Biochemist: The target is TilS, the tRNA lysidine(34) synthetase from Gammaproteobacteria, or possibly one domain of it, and the binder is a nanobody. Numbering runs sequentially along each chain, rather than by an antibody scheme.

Target: LGELPASLAQAELRQPAADEQVIVRFQAHGYHHVVGRAGGREMKKLWQELGVPPWQRERIPLIYYNQTLIAAPGLFITRAGAAGETQ

Starting design: QVQLQESGGGLVQPGGSLRLSCAASGDVRSILMMGWYRQSPGKQRELVATITREGFILHVYSVKGRFTISRENAKNAWYLQMNSLKPEDTGVYYCHAILSDYRSSWGQGTQVTVSS

How does it sit?

Structural biologist: Binder residues Ile57, His59 and Tyr61 form backbone hydrogen bonds along target Ala9 to Leu13. In CDR2, binder Thr52, Phe56 and Leu58 gather around target Pro73. CDR1 and CDR3 cover target Val24 and Phe26, while the framework meets target Gln15 and Val22. All structures and outcomes here are computed, and none is measured. Each mutant is compared with the working design, the best so far.

Biochemist: Binder Thr52 rests on target Pro73, and Phe56 on target Leu4, Ala9, Pro73 and Gly74. Do Thr52Gln and Phe56Met damage the interface?

Structural biologist: Yes, predicted binding suffers badly, and no reliable pose emerges. Two flexible chains may fit around the proline poorly, though either mutation could be responsible.

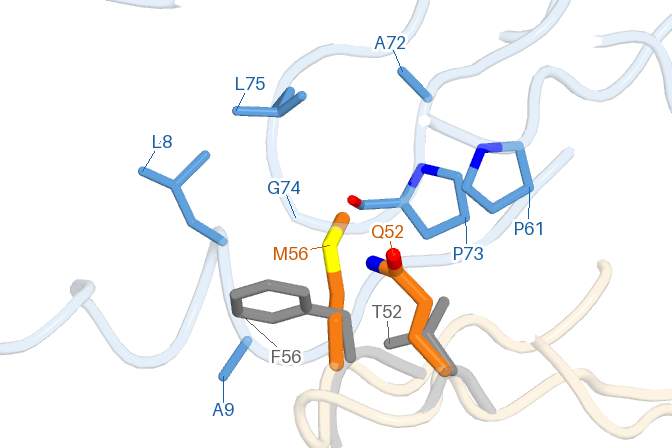
Thr52Gln and Phe56Met overlaid on the starting pose near target Pro73, with old side chains gray, new ones orange and target residues blue. Throughout, dashed lines are the polar contacts of just the one model drawn; the text follows the consensus of the predictions, so the two can differ.

Biochemist: Binder Arg53 in CDR2 lies near target Arg59. Binder Tyr102 in CDR3 touches target Phe26 and hydrogen-bonds to the target Glu58 backbone. Would I regret ordering Arg53Ser with Tyr102Arg?

Structural biologist: No, predicted binding improves, and this becomes the working design. Ser53 makes no lasting contact, while Arg102 keeps the tyrosine's contacts and adds a salt bridge to target Glu58. Removing a repulsion and adding an attraction could both help.

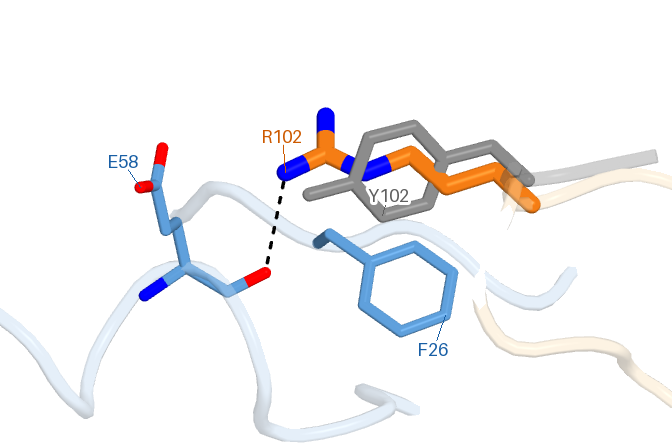
Tyr102Arg beside target Phe26 and Glu58.

Biochemist: Binder Leu32 in CDR1 touches target Phe26, and Arg102 has that salt bridge. Does it bind better with Leu32Ile and Arg102Tyr?

Structural biologist: No, the prediction is worse. Ile32 still meets target Phe26, and binder Met33 trades target Val24 for Ile63. Tyr102 keeps the backbone hydrogen bond but has no charge to pair, which plausibly contributes.

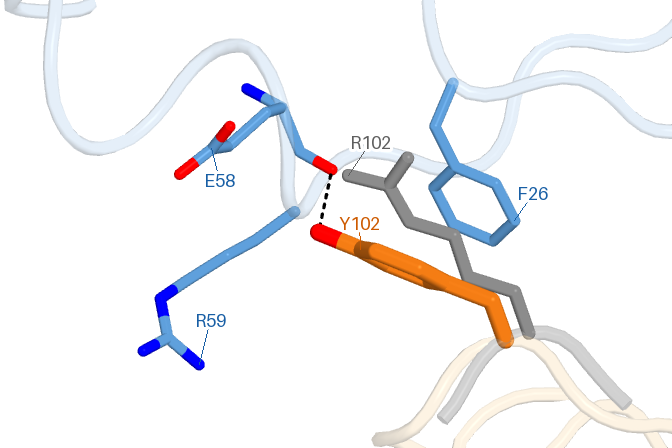
Arg102Tyr with target Phe26, Glu58 and Arg59.

Biochemist: Binder Phe56 lies against target Leu4, Pro73 and Gly74, and Arg102 against target Phe26 and Glu58. Do Phe56Asp and Arg102Asn hurt?

Structural biologist: Yes, computed binding falls sharply. Asp56 retains only target Pro73, Asn102 moves to target Ile23 and Val24, and framework contacts rearrange. A carboxylate probably suits the nonpolar patch poorly, and the salt bridge is gone too.

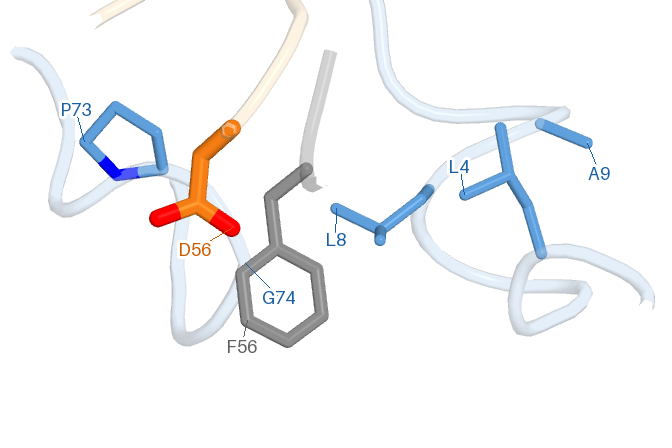
Phe56Asp near target Leu4, Pro73 and Gly74.

Biochemist: Binder Leu58 contacts target Ala11, Leu13 and Pro73, and His59 pairs with the backbone of target Ala11 and Leu13. Would I regret Leu58Pro with His59Met?

Structural biologist: Probably; predicted binding is far worse, with no dependable placement. Proline lacks an amide hydrogen and restricts the backbone, so it may distort the paired stretch.

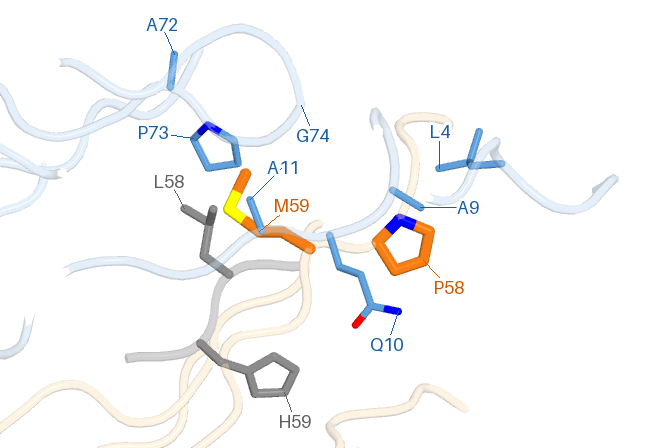
Leu58Pro and His59Met overlaid on the working design's pose near target Ala11 and Pro73.

Biochemist: Binder Ile57 touches target Gln10 and pairs with the backbone of target Ala9 and Ala11, while Arg102 bridges to target Glu58. Is binding better with Ile57Ala and Arg102Asp?

Structural biologist: No, it is predicted to be much worse. Ala57 loses the pairing and only grazes target Ala9, and Asp102 keeps just target Phe26. Alanine favors strands less than isoleucine does, and target Glu58 may repel the aspartate.

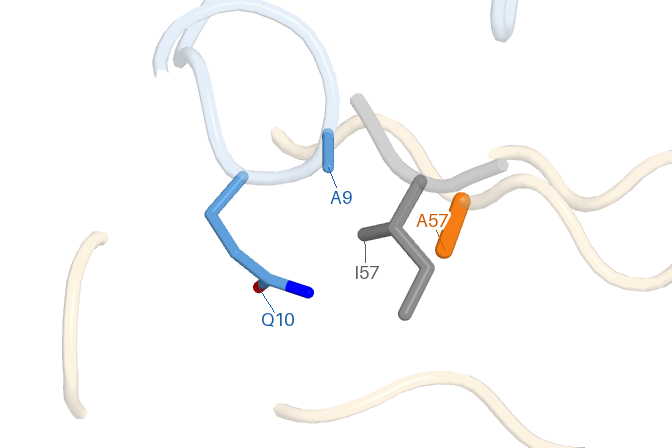
Ile57Ala beside target Ala9 and Gln10.

Biochemist: Binder Thr52 and Leu58 share target Pro73, with Leu58 also on target Ala11 and Leu13. Do Thr52Ile and Leu58Glu damage the interface?

Structural biologist: Yes, severely in the prediction, which finds no convincing pose. Burying a charge among nonpolar side chains is a likely cost, although Ile52 might also crowd the proline.

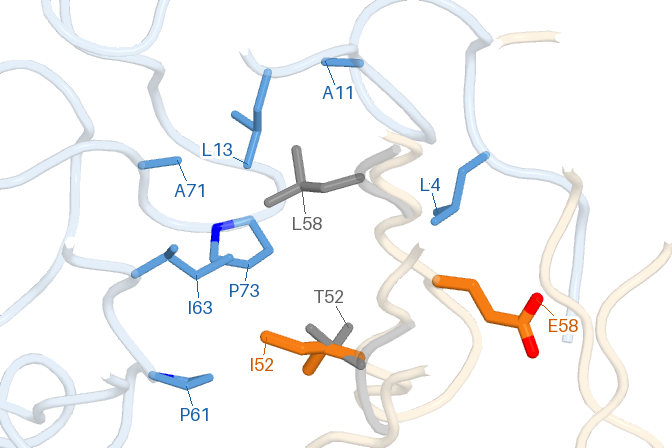
Thr52Ile and Leu58Glu overlaid on the working design's pose near target Ala11, Leu13 and Pro73.

Biochemist: Binder Leu32 sits on target Phe26, and Ile57 runs along target Ala9 to Ala11. Are Leu32Phe and Ile57Glu an order I'd regret?

Structural biologist: Probably; expected binding drops a long way. Phe32 leaves target Phe26 for Arg59, while Glu57 preserves the isoleucine's contacts. Weaker cover of target Phe26 may matter, but the contacts don't account for so large a drop.

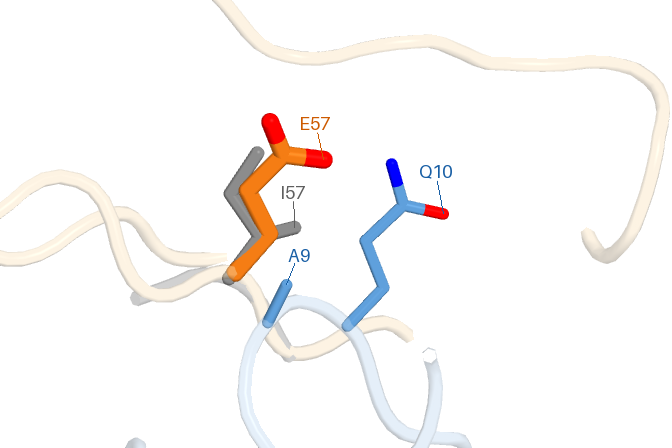
Ile57Glu next to target Ala9 and Gln10.

Biochemist: In CDR3, binder Ile98 touches target Val24 and Phe26, and Leu99 has no consistent contact. Does it bind better with Ile98Val and Leu99Phe?

Structural biologist: Yes, the prediction is better, and both mutations join the working design. Val98 keeps both contacts, Phe99 brushes target Phe26, and binder Arg102 now also nestles against target Glu58. The loop may settle more snugly, though neither mutation can be credited alone.

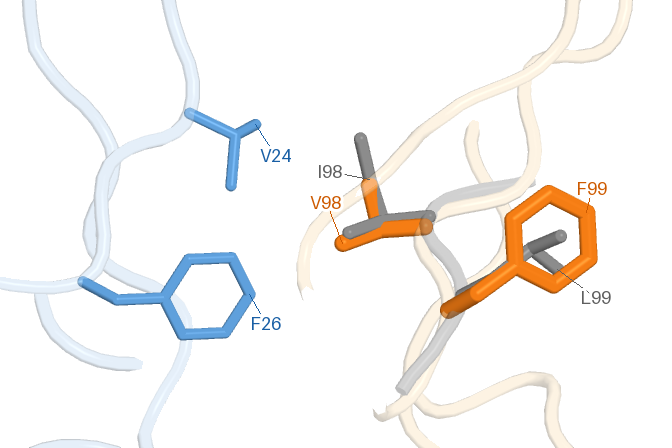
Ile98Val and Leu99Phe by target Val24 and Phe26.

Biochemist: Binder Phe56 covers target Leu4, Ala9, Pro73 and Gly74, and Phe99 skims target Phe26. Do Phe56Leu and Phe99Tyr harm the interface?

Structural biologist: Yes, modelled binding suffers greatly. Leu56 loses target Leu4 and Ala9, while Tyr99 makes the same light contact as before. That suggests leucine fills the patch less well than a ring.

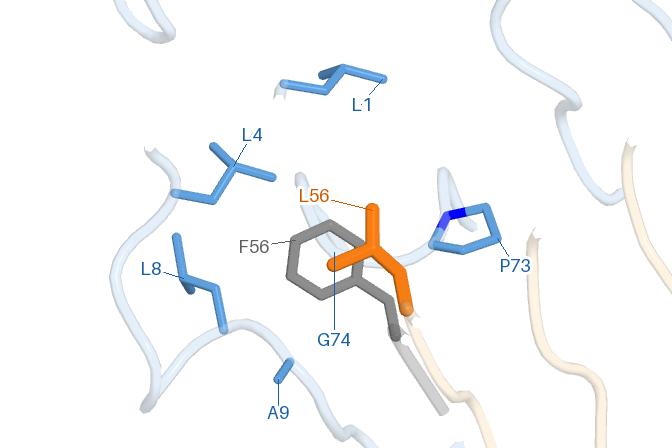
Phe56Leu among target Leu4, Ala9, Pro73 and Gly74.

Biochemist: Binder Gly55 just reaches target Ala9, beside Phe56 on the target Pro73 patch. Would I regret Gly55Ile with Phe56Leu?

Structural biologist: Probably; predicted binding is far poorer and the pose is uncertain. Besides the loss of the ring, a branched residue may resist a loop shape that glycine allows.

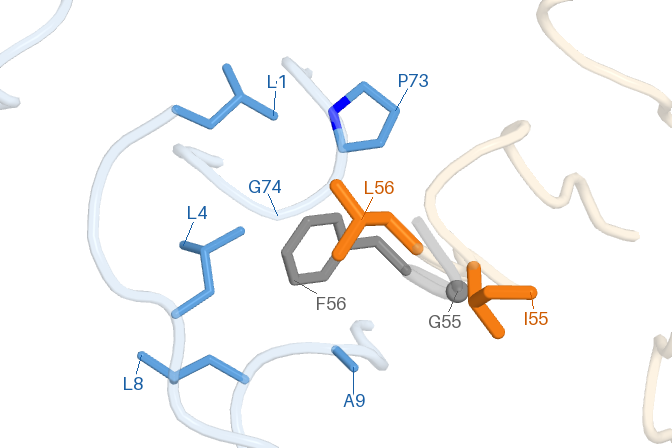
Gly55Ile and Phe56Leu near target Ala9 and Pro73.

Biochemist: With binder Phe56 on that patch and Ile57 paired to target Ala9 and Ala11, do Phe56Leu and Ile57Val improve binding?

Structural biologist: No, computed binding is much worse. Leu56 touches target Leu1, Leu4, Pro73 and Gly74, but Val57 loses the backbone pairing. Valine favors strands, so strand preference alone cannot explain position 57. Leu56 is common to three large losses, which implicates it without isolating it.

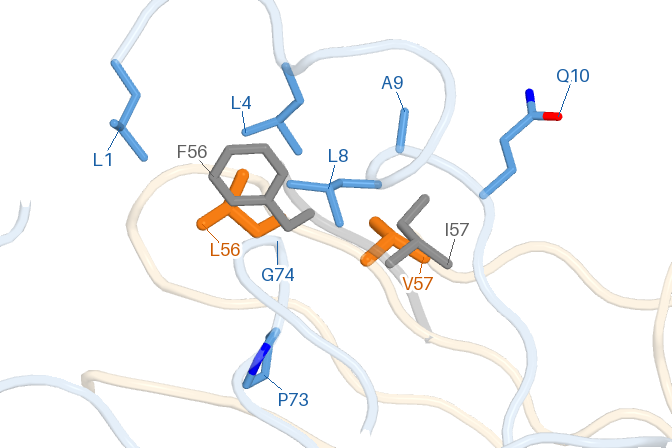
Phe56Leu and Ile57Val near target Leu4, Ala9 and Gln10.

Biochemist: Binder Leu58 lies on target Ala11, Leu13 and Pro73. His59 touches target Gln10 alongside its backbone pairing. Do Leu58Tyr and His59Asp damage things?

Structural biologist: Yes, predicted binding suffers heavily. Tyr58 adds target Ala71 and Ile77 and a hydrogen bond to the target Gly74 backbone. Asp59 stays paired but loses target Gln10. Elsewhere, binder Phe56, Leu32 and Gln44 lose target Pro73, Phe26 and Ala18 respectively, so the bulky tyrosine may be shifting the whole binder.

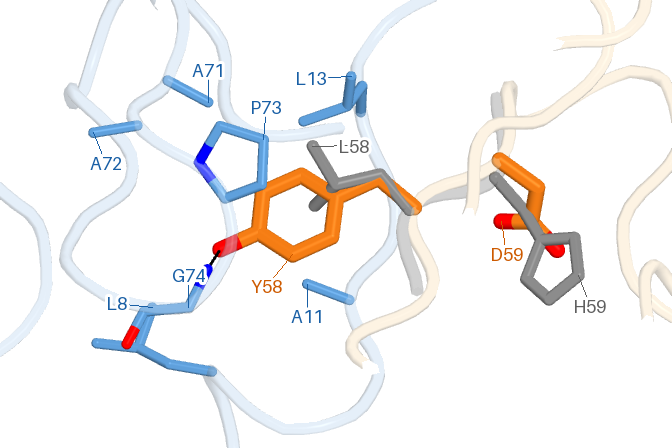
Leu58Tyr and His59Asp with target Ala11, Leu13, Ala71 and Gly74.

Biochemist: Binder Phe56 and Leu58 both press on the nonpolar surface around target Pro73. Would I regret ordering Phe56Lys with Leu58Lys?

Structural biologist: Probably; expected binding is far weaker, and no trustworthy pose appears. Two charges there would likely give up water without finding partners.

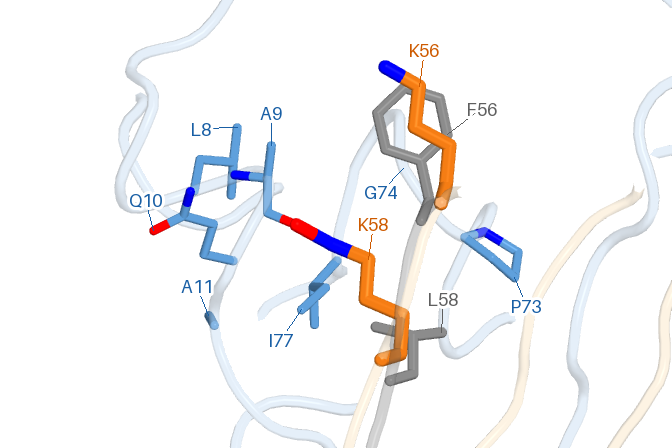
Phe56Lys and Leu58Lys near target Ala9, Ala11 and Pro73.

Biochemist: Binder Leu32 touches target Phe26, and Arg102 engages target Phe26 and Glu58. Is binding better with Leu32Phe and Arg102Lys?

Structural biologist: No, it is predicted to be worse. Lys102 reproduces the arginine's contacts, salt bridge included. Phe32 again leaves target Phe26 and only brushes target Arg59, making it the likelier cause.

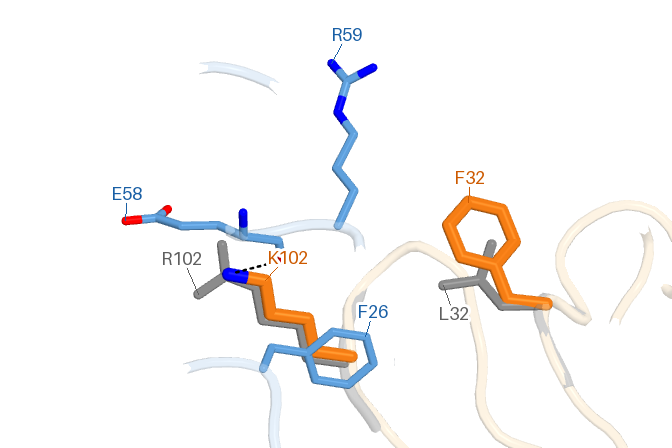
Leu32Phe and Arg102Lys with target Phe26, Glu58 and Arg59.

Biochemist: Binder Leu58 contacts target Ala11, Leu13 and Pro73, and Val98 contacts target Val24 and Phe26. Do Leu58Val and Val98Ile hurt?

Structural biologist: Yes, binding likely suffers in the model. Val58 trades target Ala11 for Ile63, and Ile98 keeps the same partners. The shorter Val58 may fit less well, but this also undoes half of an earlier gain.

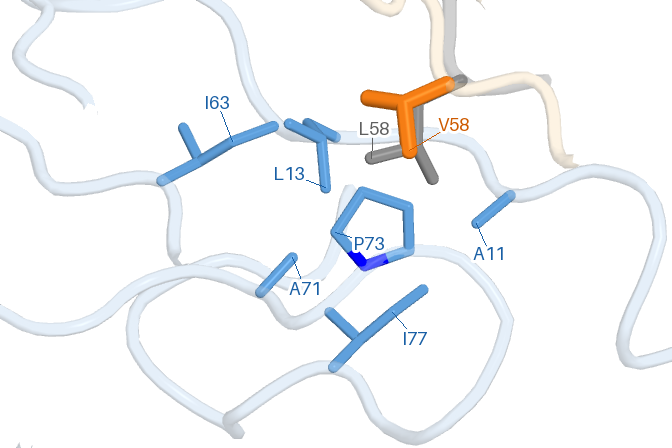
Leu58Val among target Ala11, Leu13, Ile63 and Pro73.

Biochemist: Binder Ile57 pairs with target Ala9 and Ala11, and Arg102 with target Glu58. Would I regret Ile57His with Arg102His?

Structural biologist: Probably; predicted binding gets worse. His57 touches target Gln10 but loses the pairing, and binder Phe56 loses target Ala9. His102, probably mostly uncharged, keeps everything except the salt bridge. Either site could contribute.

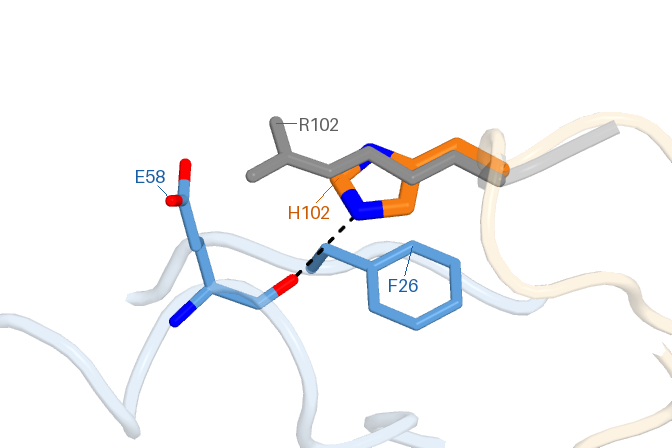
Arg102His beside target Phe26 and Glu58.

Biochemist: Binder Phe56 spans target Leu4, Ala9, Pro73 and Gly74, and Arg102 spans target Phe26 and Glu58. Does it bind better with Phe56Tyr and Arg102Lys?

Structural biologist: No, the prediction is about the same, so the working design stays. Tyr56 keeps all but target Ala9. Lys102 lies less closely against target Glu58 but retains the hydrogen bond and salt bridge. Preserving the ring and the positive charge seems sufficient.

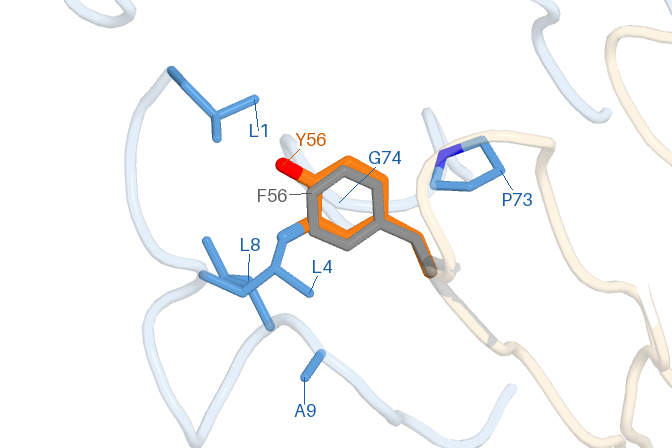
Phe56Tyr near target Leu4, Pro73 and Gly74.

Biochemist: Binder Leu32 meets target Phe26, and Leu58 meets target Ala11, Leu13 and Pro73. Do Leu32Trp and Leu58Met damage the interface?

Structural biologist: Yes, computed binding is worse. Both keep their partners, with Trp32 adding target Arg59 and Met58 adding target Ala71. The contacts don't explain the decline.

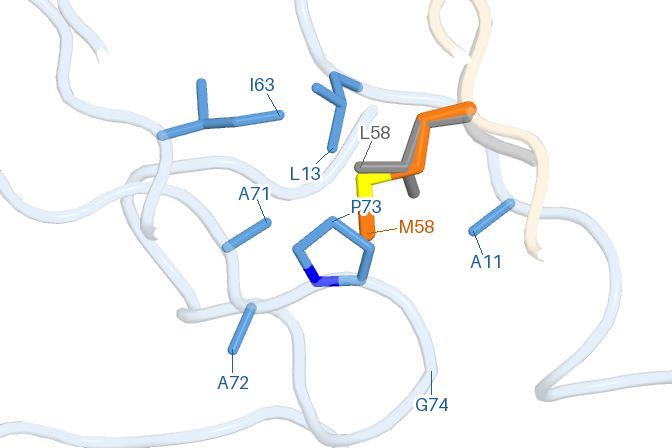
Leu58Met among target Ala11, Leu13, Ala71 and Pro73.

Biochemist: Which design comes out best?

Structural biologist: The one carrying Arg53Ser, Ile98Val, Leu99Phe and Tyr102Arg. It has a confidently modelled interface and is predicted to bind far better than the start.

Final design: QVQLQESGGGLVQPGGSLRLSCAASGDVRSILMMGWYRQSPGKQRELVATITSEGFILHVYSVKGRFTISRENAKNAWYLQMNSLKPEDTGVYYCHAVFSDRRSSWGQGTQVTVSS

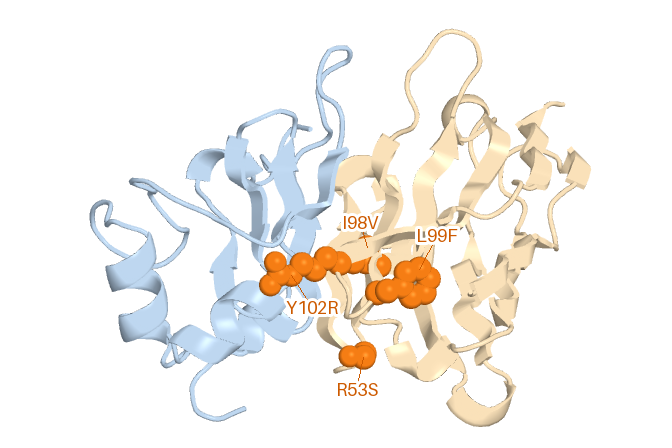
The final complex, with the target pale blue, the binder pale orange and side chains that differ from the start as orange spheres.

Biochemist: So what does this target want from a binder?

Structural biologist: The predictions favor backbone pairing from binder Ile57, His59 and Tyr61 to target Ala9 through Leu13. Around target Pro73, they favor an aromatic ring at binder position 56 and leucine at 58, with Thr52 and Gly55 retained. Around target Val24 and Phe26, they favor binder Leu32 and Val98, with Phe99 alongside. Binder position 102 appears to need arginine or lysine for target Glu58, and 53 does well as a neutral serine near target Arg59. Binder Met33 and the framework contacts to target Gln15 and Val22 also carry the interface, though those residues are never varied.

The predictions argue against charges at binder 56 or 58, leucine at 56, proline in the paired stretch, large rings at 32 or 58, and replacing Ile57 or the positive charge at 102. Every mutant carries two mutations, so each single-position preference remains an inference.